# Editing a nanobody against a DUF309 domain-containing protein

The target was a DUF309 domain-containing protein from Bacillales.

Target sequence: MHPYHHPLFVKFIVYFNENQDFFECHEVLEEYWKSLPNSDKQHPLTAFILLSTGMYHWRRRNFTGAEKTLQKAVLKFMNFKLHAPDFTEEIDMHQLIADAKLAFSQSKERSSFSPFPIHVSSATLASHVNEMVTSIELLPFGSDAVIHKHMLRDRSDILRKREEKKKSR

Starting nanobody, numbered sequentially along the chain rather than by an antibody scheme: EVQLLESGGGLVQPGGSLRLSCAASGRIFGFNSMAWFRQAPGKERELVSEITRRGSTDYADSVKGRFTISRDNSKNTLYLQMNSLKPEDTAVYYCNAFRIVNDGLEVYWGQGTLVTVSS

Backbone model:
């Protein structure tokens, strides 16, 4: 099975595209990443986790967190595009990197949140995404429950804190 | 700091051609890539074309075969040749450049040049 056809990655696409639930994007991607025998910071999934985290921060007007996290995502995607062919045949990675660069630039300038979709290239992946959309109950687009989910569900800060509080170790 | 200035926009009939230029205030050879983006009224900014330092090019599906990106390092200028223009190509076109530095990115944008395709 192609890595992008995994249910958790398909859920990520649905959350990212349908209702911009970036918190759930992060959660399902982290679950997927941790389930792999070779999970480390160099794994390509970490770029998608960082993108999700950056978009979450940007929508909540945490421009400093968005800028820092989106920058890391872009750098990882750049390596990814050159060295991860399994991903490039399923998703328009060129468009994704361009959108992430724009998001980084706009968050650095403290511009208003401007979302973008992930463009699916493969018919098989598109079929999986469409099927998943019908099976998941999505929170309403733009609702407080989506935008401020970490405040409502607690502990979503763990990944952000790992990144920011290195000296406490 | 590098500044980017677009020119060459204007009004053109469907099927016509325009050539956009983006003049940089510094050397463009050091950029990892340069690109053209566009933003149509009421839409998000989208990638049109990109060229890397080594000359590899890429195009949005909607413009493939009609648009050609190029650069002249000696003139520090990026170009976009736009042929067979359609009304849906109407947008503000932005020059973009980015460079990887140490542990970060430098991203530069021009102010944009308007292209209008209408009869």

All structures and effects on binding described here were predicted by a model, not measured in a laboratory.

Design 1. Tryptophan was put in place of Ser33 in the nanobody's CDR1, and computed binding went down. The starting sequence, which served as the first working design, could not be placed reliably on the target, and neither could this variant. A large aromatic side chain offers more surface to bury than serine does, but there were no dependable contacts to show why it fared worse. The edit was dropped.

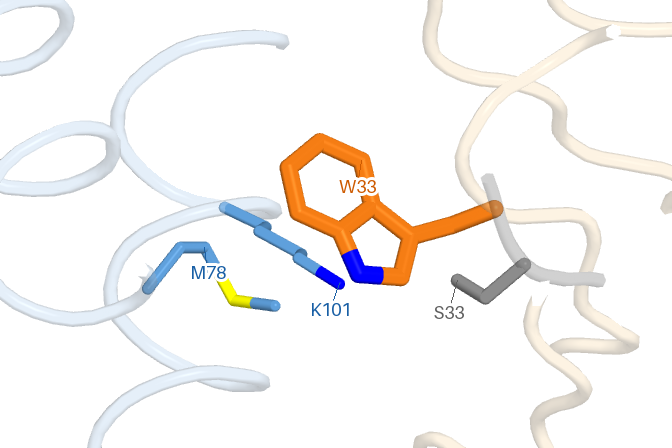
Tryptophan in place of binder Ser33, with target Met78 and Lys101; in the close-ups, old side chains are gray, new ones orange and target residues blue. Dashes in these pictures mark polar contacts in a single prediction; the text goes by what most predictions agree on, which may be fewer bonds.

Design 2. This design had aspartate in place of Glu50 in CDR2, with tryptophan in place of Gly104 and tyrosine in place of Leu105 in CDR3. It underperformed the working design in silico. The edits shortened an acidic side chain and added aromatic bulk to CDR3, but the binding mode remained uncertain, so no contact accounted for the decline.

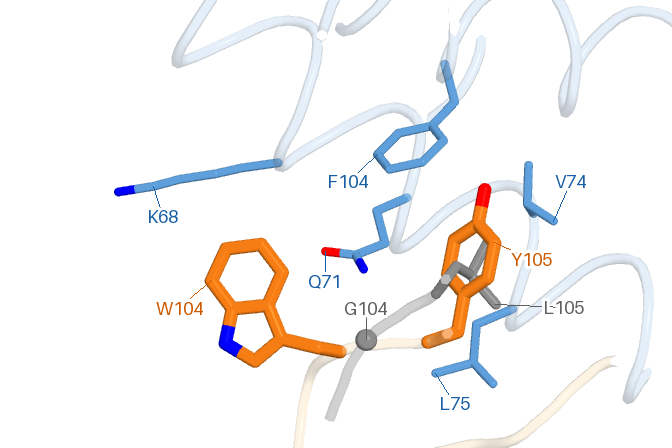
Tyrosine in place of binder Leu105 and tryptophan in place of Gly104, with target Lys68, Gln71, Val74, Leu75 and Phe104.

Design 3. Serine in place of Asp58 in CDR2, together with valine in place of Leu105 and isoleucine in place of Val107 in CDR3, was expected to reduce affinity. Removing a charge and resizing two aliphatic side chains still left the nanobody without a well-defined site. The starting sequence was retained.

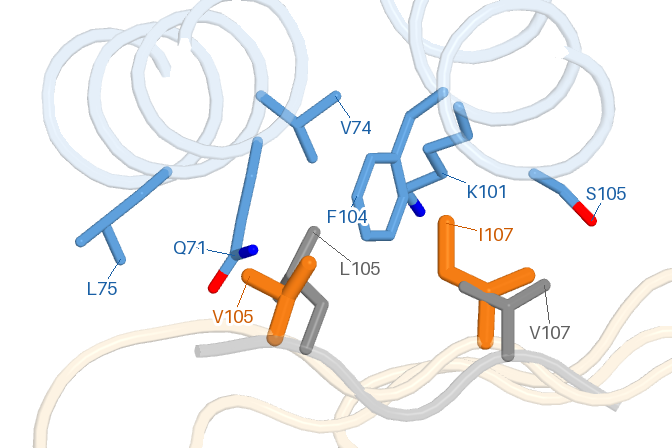
Valine in place of binder Leu105 and isoleucine in place of Val107, with target Gln71, Val74, Leu75, Lys101, Phe104 and Ser105.

Design 4. With alanine in place of Asp58, and CDR3 carrying tryptophan in place of Asp103 and phenylalanine in place of Leu105, the design was inferior by the score. It had lost two negative charges and gained two aromatic side chains, yet its position on the target was still unresolved. Added hydrophobicity was evidently not enough, and the edits were discarded.

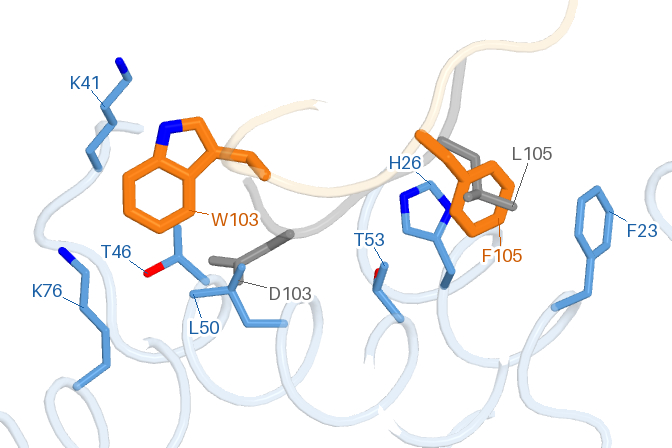
Phenylalanine in place of binder Leu105 and tryptophan in place of Asp103, with the old binder overlaid on the new pose and target residues including Phe23, His26, Leu50 and Lys76.

Design 5. Each CDR received an edit: asparagine in place of Ser33, serine in place of Asp58 and alanine in place of Val107. Computed binding fell. These small or polar replacements brought little nonpolar surface, although without a trustworthy complex the cause could not be traced. None was kept.

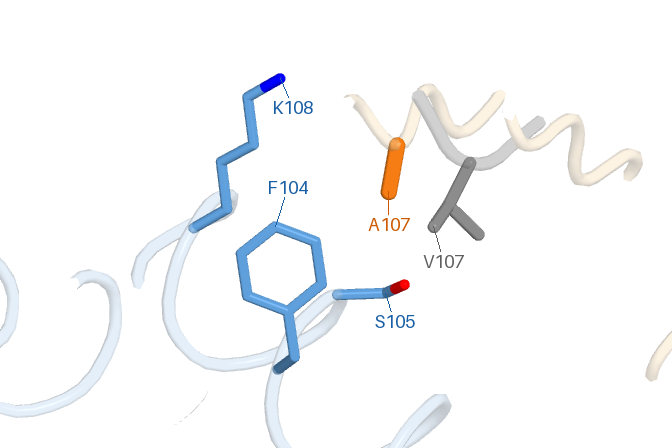
Alanine in place of binder Val107, with target Phe104, Ser105 and Lys108.

Design 6. The edits were tyrosine in place of Glu50, arginine in place of Leu105 and isoleucine in place of Val107, and the variant underperformed in silico. Its CDR2 and CDR3 carried a more positive net charge, but the model again settled on no reliable arrangement of the two proteins. The working design was unchanged.

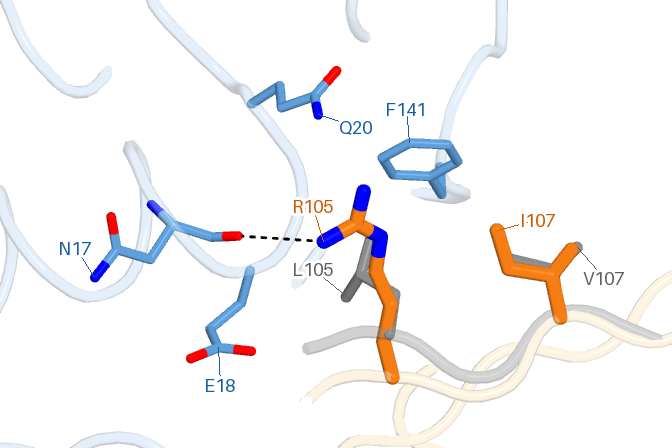
Arginine in place of binder Leu105 and isoleucine in place of Val107, with the old binder overlaid on the new pose and target Asn17, Glu18, Gln20 and Phe141.

Design 7. Glycine in place of Glu50 was combined with glutamine in place of Phe98 and phenylalanine in place of Ile100, the latter two in CDR3. The combination was expected to reduce affinity and was set aside. It removed an acidic side chain and moved an aromatic ring along the loop, with no credible interface to explain the result.

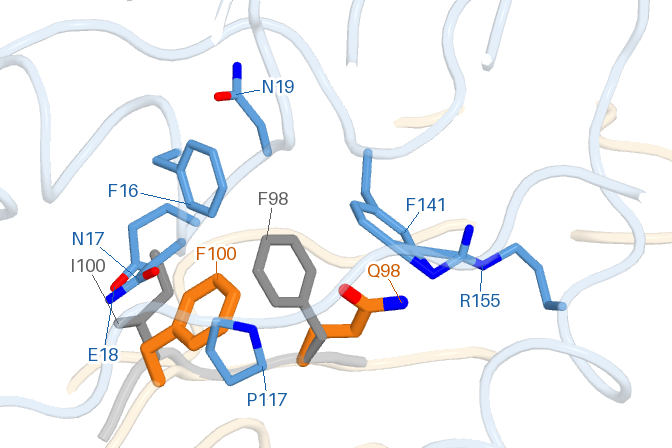
Phenylalanine in place of binder Ile100 and glutamine in place of Phe98, with the old binder overlaid on the new pose and target residues including Phe16, Asn17, Phe141 and Arg155.

Design 8. This design had tyrosine in place of Asp58, valine in place of Ile100 and glutamine in place of Gly104. Computed binding went up sharply, and it became the working design. The nanobody now had a defined site. In CDR2, Tyr58 hydrogen-bonded to target Asp92 and lay against both that loop residue and the helical His94. In CDR3, Val100 rested on target Leu75 and Met78, a nonpolar patch of helix suited to an aliphatic side chain, while Gln104 hydrogen-bonded to target Gln71. The original aspartate at 58 might have been repelled by target Asp92, but the edits arrived together, and this comparison could credit none of them alone.

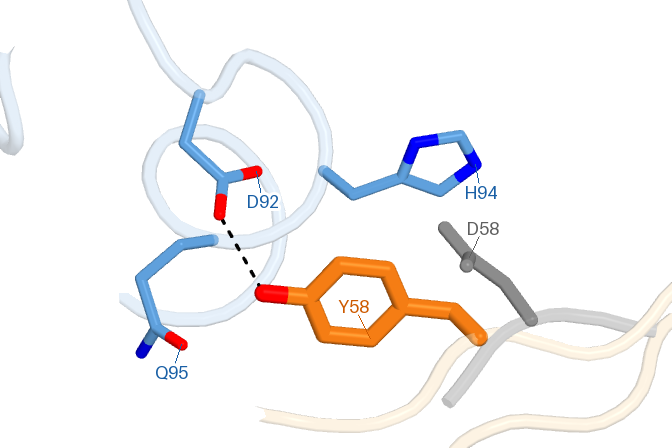
Tyrosine in place of binder Asp58, with target Asp92, His94 and Gln95.

Design 9. Serine in place of Thr52 in CDR2 made the design superior by the score, and the edit was carried forward. Neither residue touched the target consistently, and elsewhere the binder's framework Leu47 lost its contact with target Gln95. The contacts did not explain the gain. Removing threonine's methyl group may have acted indirectly, through the shape of the loop.

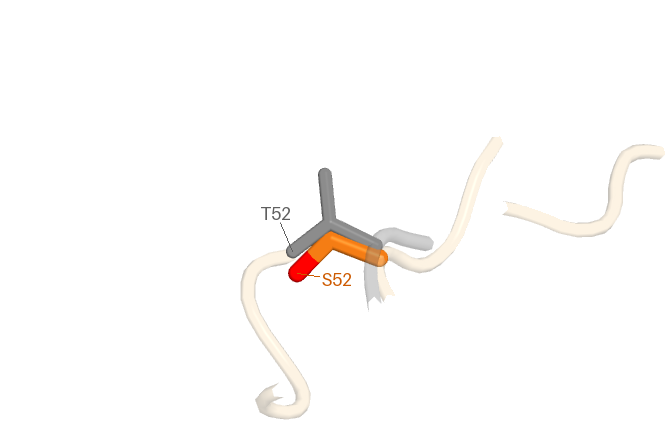
Serine in place of binder Thr52, with no target residue near enough to be drawn.

Design 10. With leucine in place of Tyr58, computed binding dropped steeply, and the edit was rejected. Leucine still met target His94 but could not hydrogen-bond to Asp92. Binder Leu105 gained contact with target Leu75, while the framework's Glu44 lost a hydrogen bond to target Ser114. Nonpolar contact at position 58 was apparently insufficient, perhaps because a branched side chain fits against histidine less well than a flat ring does.

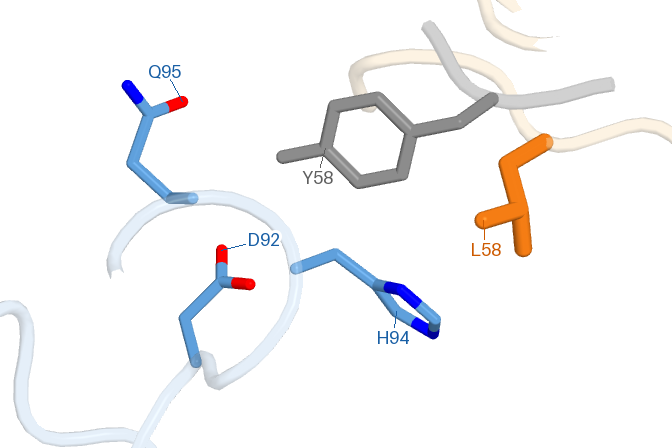
Leucine in place of binder Tyr58, with target Asp92, His94 and Gln95.

Design 11. Serine in place of Tyr58 was expected to reduce affinity greatly. Although it retained a hydroxyl, the short side chain made no hydrogen bond to target Asp92 and only grazed His94. Binder Val107 also lost contact with target Ser105. The position seemed to need more reach and surface than serine could supply, so the working design kept its tyrosine.

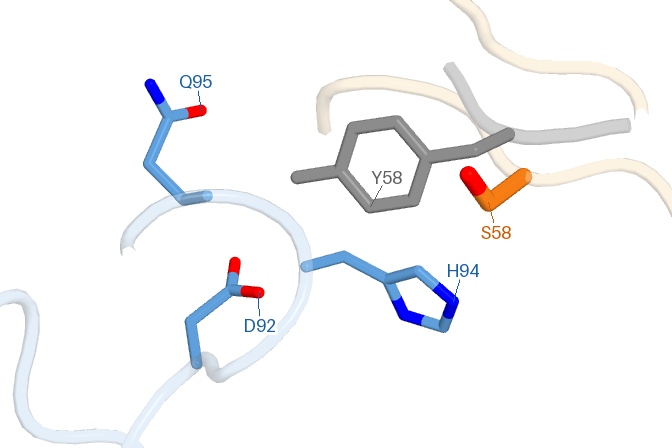
Serine in place of binder Tyr58, with target Asp92, His94 and Gln95.

Design 12. The edits were phenylalanine in place of Tyr58, histidine in place of Gln104 and leucine in place of Val107. This variant outperformed the working design in silico and replaced it. Phe58 stayed against target His94 while giving up the hydrogen bond to Asp92. Binder Gln104 had by this stage only brushed target Gln71, and histidine did the same. Leu107 kept valine's contacts with target Phe104 and Ser105 and also reached Lys101, whose long hydrocarbon stem can pair with a nonpolar side chain. Binder Leu105 gained contact with target Leu75 as well. Fuller coverage of the helices was a plausible reason for the gain, though no edit was isolated here.

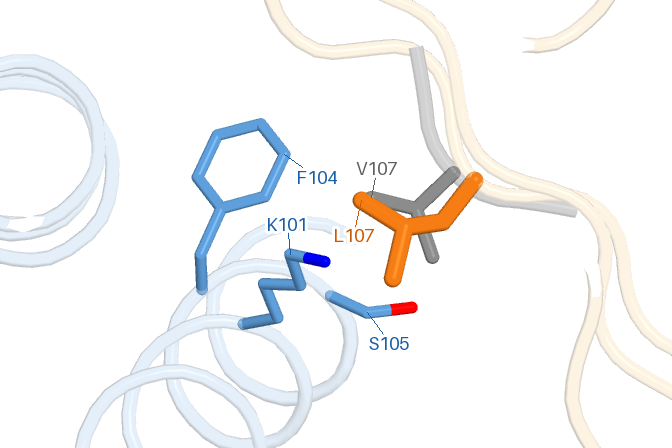
Leucine in place of binder Val107, with target Lys101, Phe104 and Ser105.

Design 13. Restoring tyrosine in place of Phe58 left computed binding essentially unchanged, and the working design kept phenylalanine. Tyrosine lay against target His94 and Asp92 and recovered the hydrogen bond to the aspartate. That bond brought no clear benefit, possibly because both partners had to give up water to form it. The result suggested that the ring was what mattered at 58, and that the gain in design 12 came from position 104, position 107 or both.

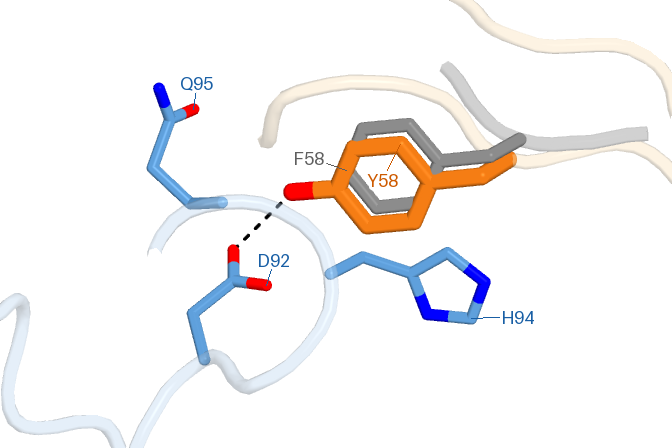
Tyrosine in place of binder Phe58, with target Asp92, His94 and Gln95.

Design 14. With glutamine in place of Phe58, glutamate in place of Val100 and glutamine in place of His104, the design was markedly inferior by the score and was discarded. Gln58 still touched target His94, and Gln104 remained at the fringe of target Gln71. Glu100 kept contact with target Leu75 but lost Met78, and contact with target Ser105 passed from binder Leu107 to the framework's Trp109. Losing the ring at 58 and placing a charge on a nonpolar patch were both likely costs, but their shares could not be separated.

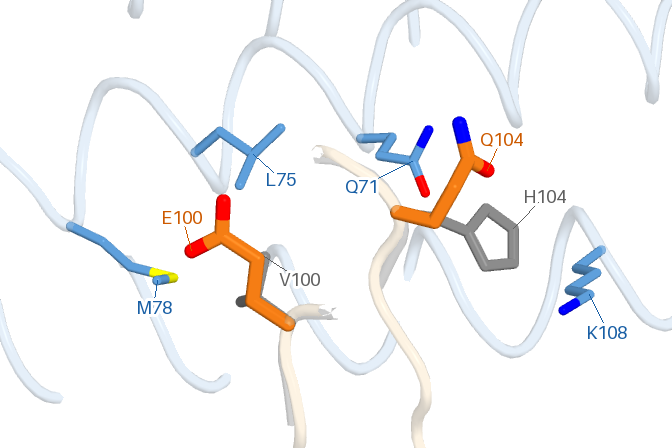
Glutamate in place of binder Val100 and glutamine in place of His104, with target Gln71, Leu75, Met78 and Lys108.

Design 15. Arginine in place of Glu50, asparagine in place of Phe58 and leucine in place of Asp103 together sent computed binding far down. The model could no longer position the nanobody reliably. In the working design, Glu50 hydrogen-bonded to target His94 and formed a salt bridge with Lys101, Phe58 leaned on His94, and Asp103 made only glancing contact with target Gln71 and Leu75. Arginine would be expected to repel the lysine, but the simultaneous loss of the ring at 58 was another possible cause. The edits were dropped.

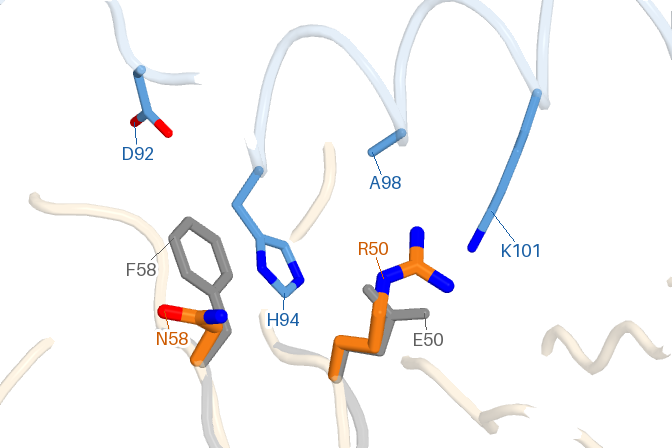
Arginine in place of binder Glu50 and asparagine in place of Phe58, with the variant overlaid on the earlier pose and target Asp92, His94, Ala98 and Lys101.

Design 16. The variant with glycine in place of Phe58 underperformed by a wide margin in silico and was not kept. Lacking a side chain, position 58 no longer made lasting contact with the target. Binder Glu50 also lost its hydrogen bond to target His94, and Leu107 lost contact with target Ser105. The ring therefore seemed to steady the wider interface as well as covering the histidine.

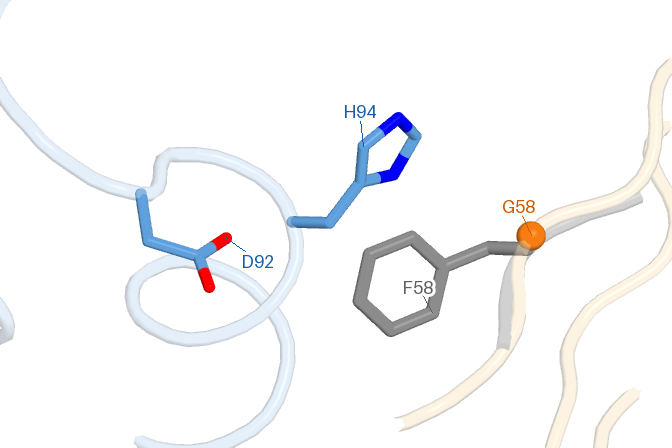
Glycine in place of binder Phe58, with target Asp92 and His94.

Design 17. CDR3 received glycine in place of Phe98, serine in place of Leu105 and alanine in place of Leu107. A large reduction in affinity was expected, and the edits were rejected. In the working design, Phe98 lay against target Met78 and Lys101, and Leu107 against target Lys101, Phe104 and Ser105. Leu105 covered target Gln71, Val74, Leu75 and Phe104, with a backbone hydrogen bond to Gln71. With these side chains cut back, the binding mode became uncertain. They probably formed the hydrophobic core of the interface, although their individual contributions were not resolved.

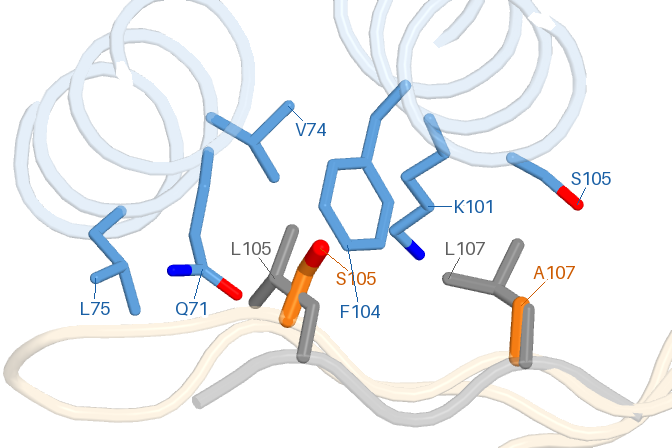
Serine in place of binder Leu105 and alanine in place of Leu107, with the variant overlaid on the earlier pose and target Gln71, Val74, Leu75, Lys101, Phe104 and Ser105.

Design 12 was the best overall, far superior to the start by the score and with a confidently predicted interface. It carried serine in place of Thr52, phenylalanine in place of Asp58, valine in place of Ile100, histidine in place of Gly104 and leucine in place of Val107.

Final sequence: EVQLLESGGGLVQPGGSLRLSCAASGRIFGFNSMAWFRQAPGKERELVSEISRRGSTFYADSVKGRFTISRDNSKNTLYLQMNSLKPEDTAVYYCNAFRVVNDHLELYWGQGTLVTVSS

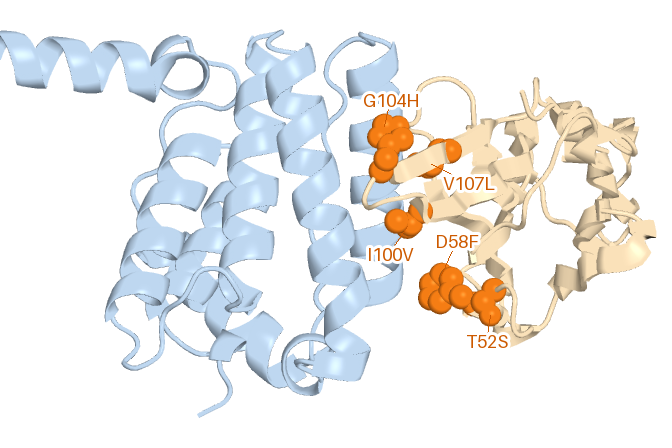
The whole final complex, with the target in pale blue, the binder in pale orange and the side chains that differ from the start as orange spheres.

Against this target, the predictions favored an aromatic ring at binder position 58, facing target His94. Phenylalanine and tyrosine served about equally, whereas leucine, serine and glycine were each much poorer. They also favored a nonpolar CDR3 surface, with Phe98, Val100, Leu105 and Leu107 covering the helical patch formed by target Val74, Leu75, Met78, Lys101 and Phe104. An acidic residue at binder position 50 suited target His94 and Lys101. The support for these CDR3 and position 50 choices came from contacts and combined edits only. Serine was preferred to threonine at 52, for reasons the contacts left open.

The nanobody's framework completed the modelled interface without being edited. Glu44 hydrogen-bonded to target Ser114, Arg45 and Trp109 lay against target Leu102, Leu47 rested on target Ala98, and Trp109 also hydrogen-bonded to target Ser105. The predictions argued most clearly against removing the ring at 58. With less certainty, they also argued against a positive charge at 50, a negative charge at 100 and the trimming of the large hydrophobic side chains of CDR3.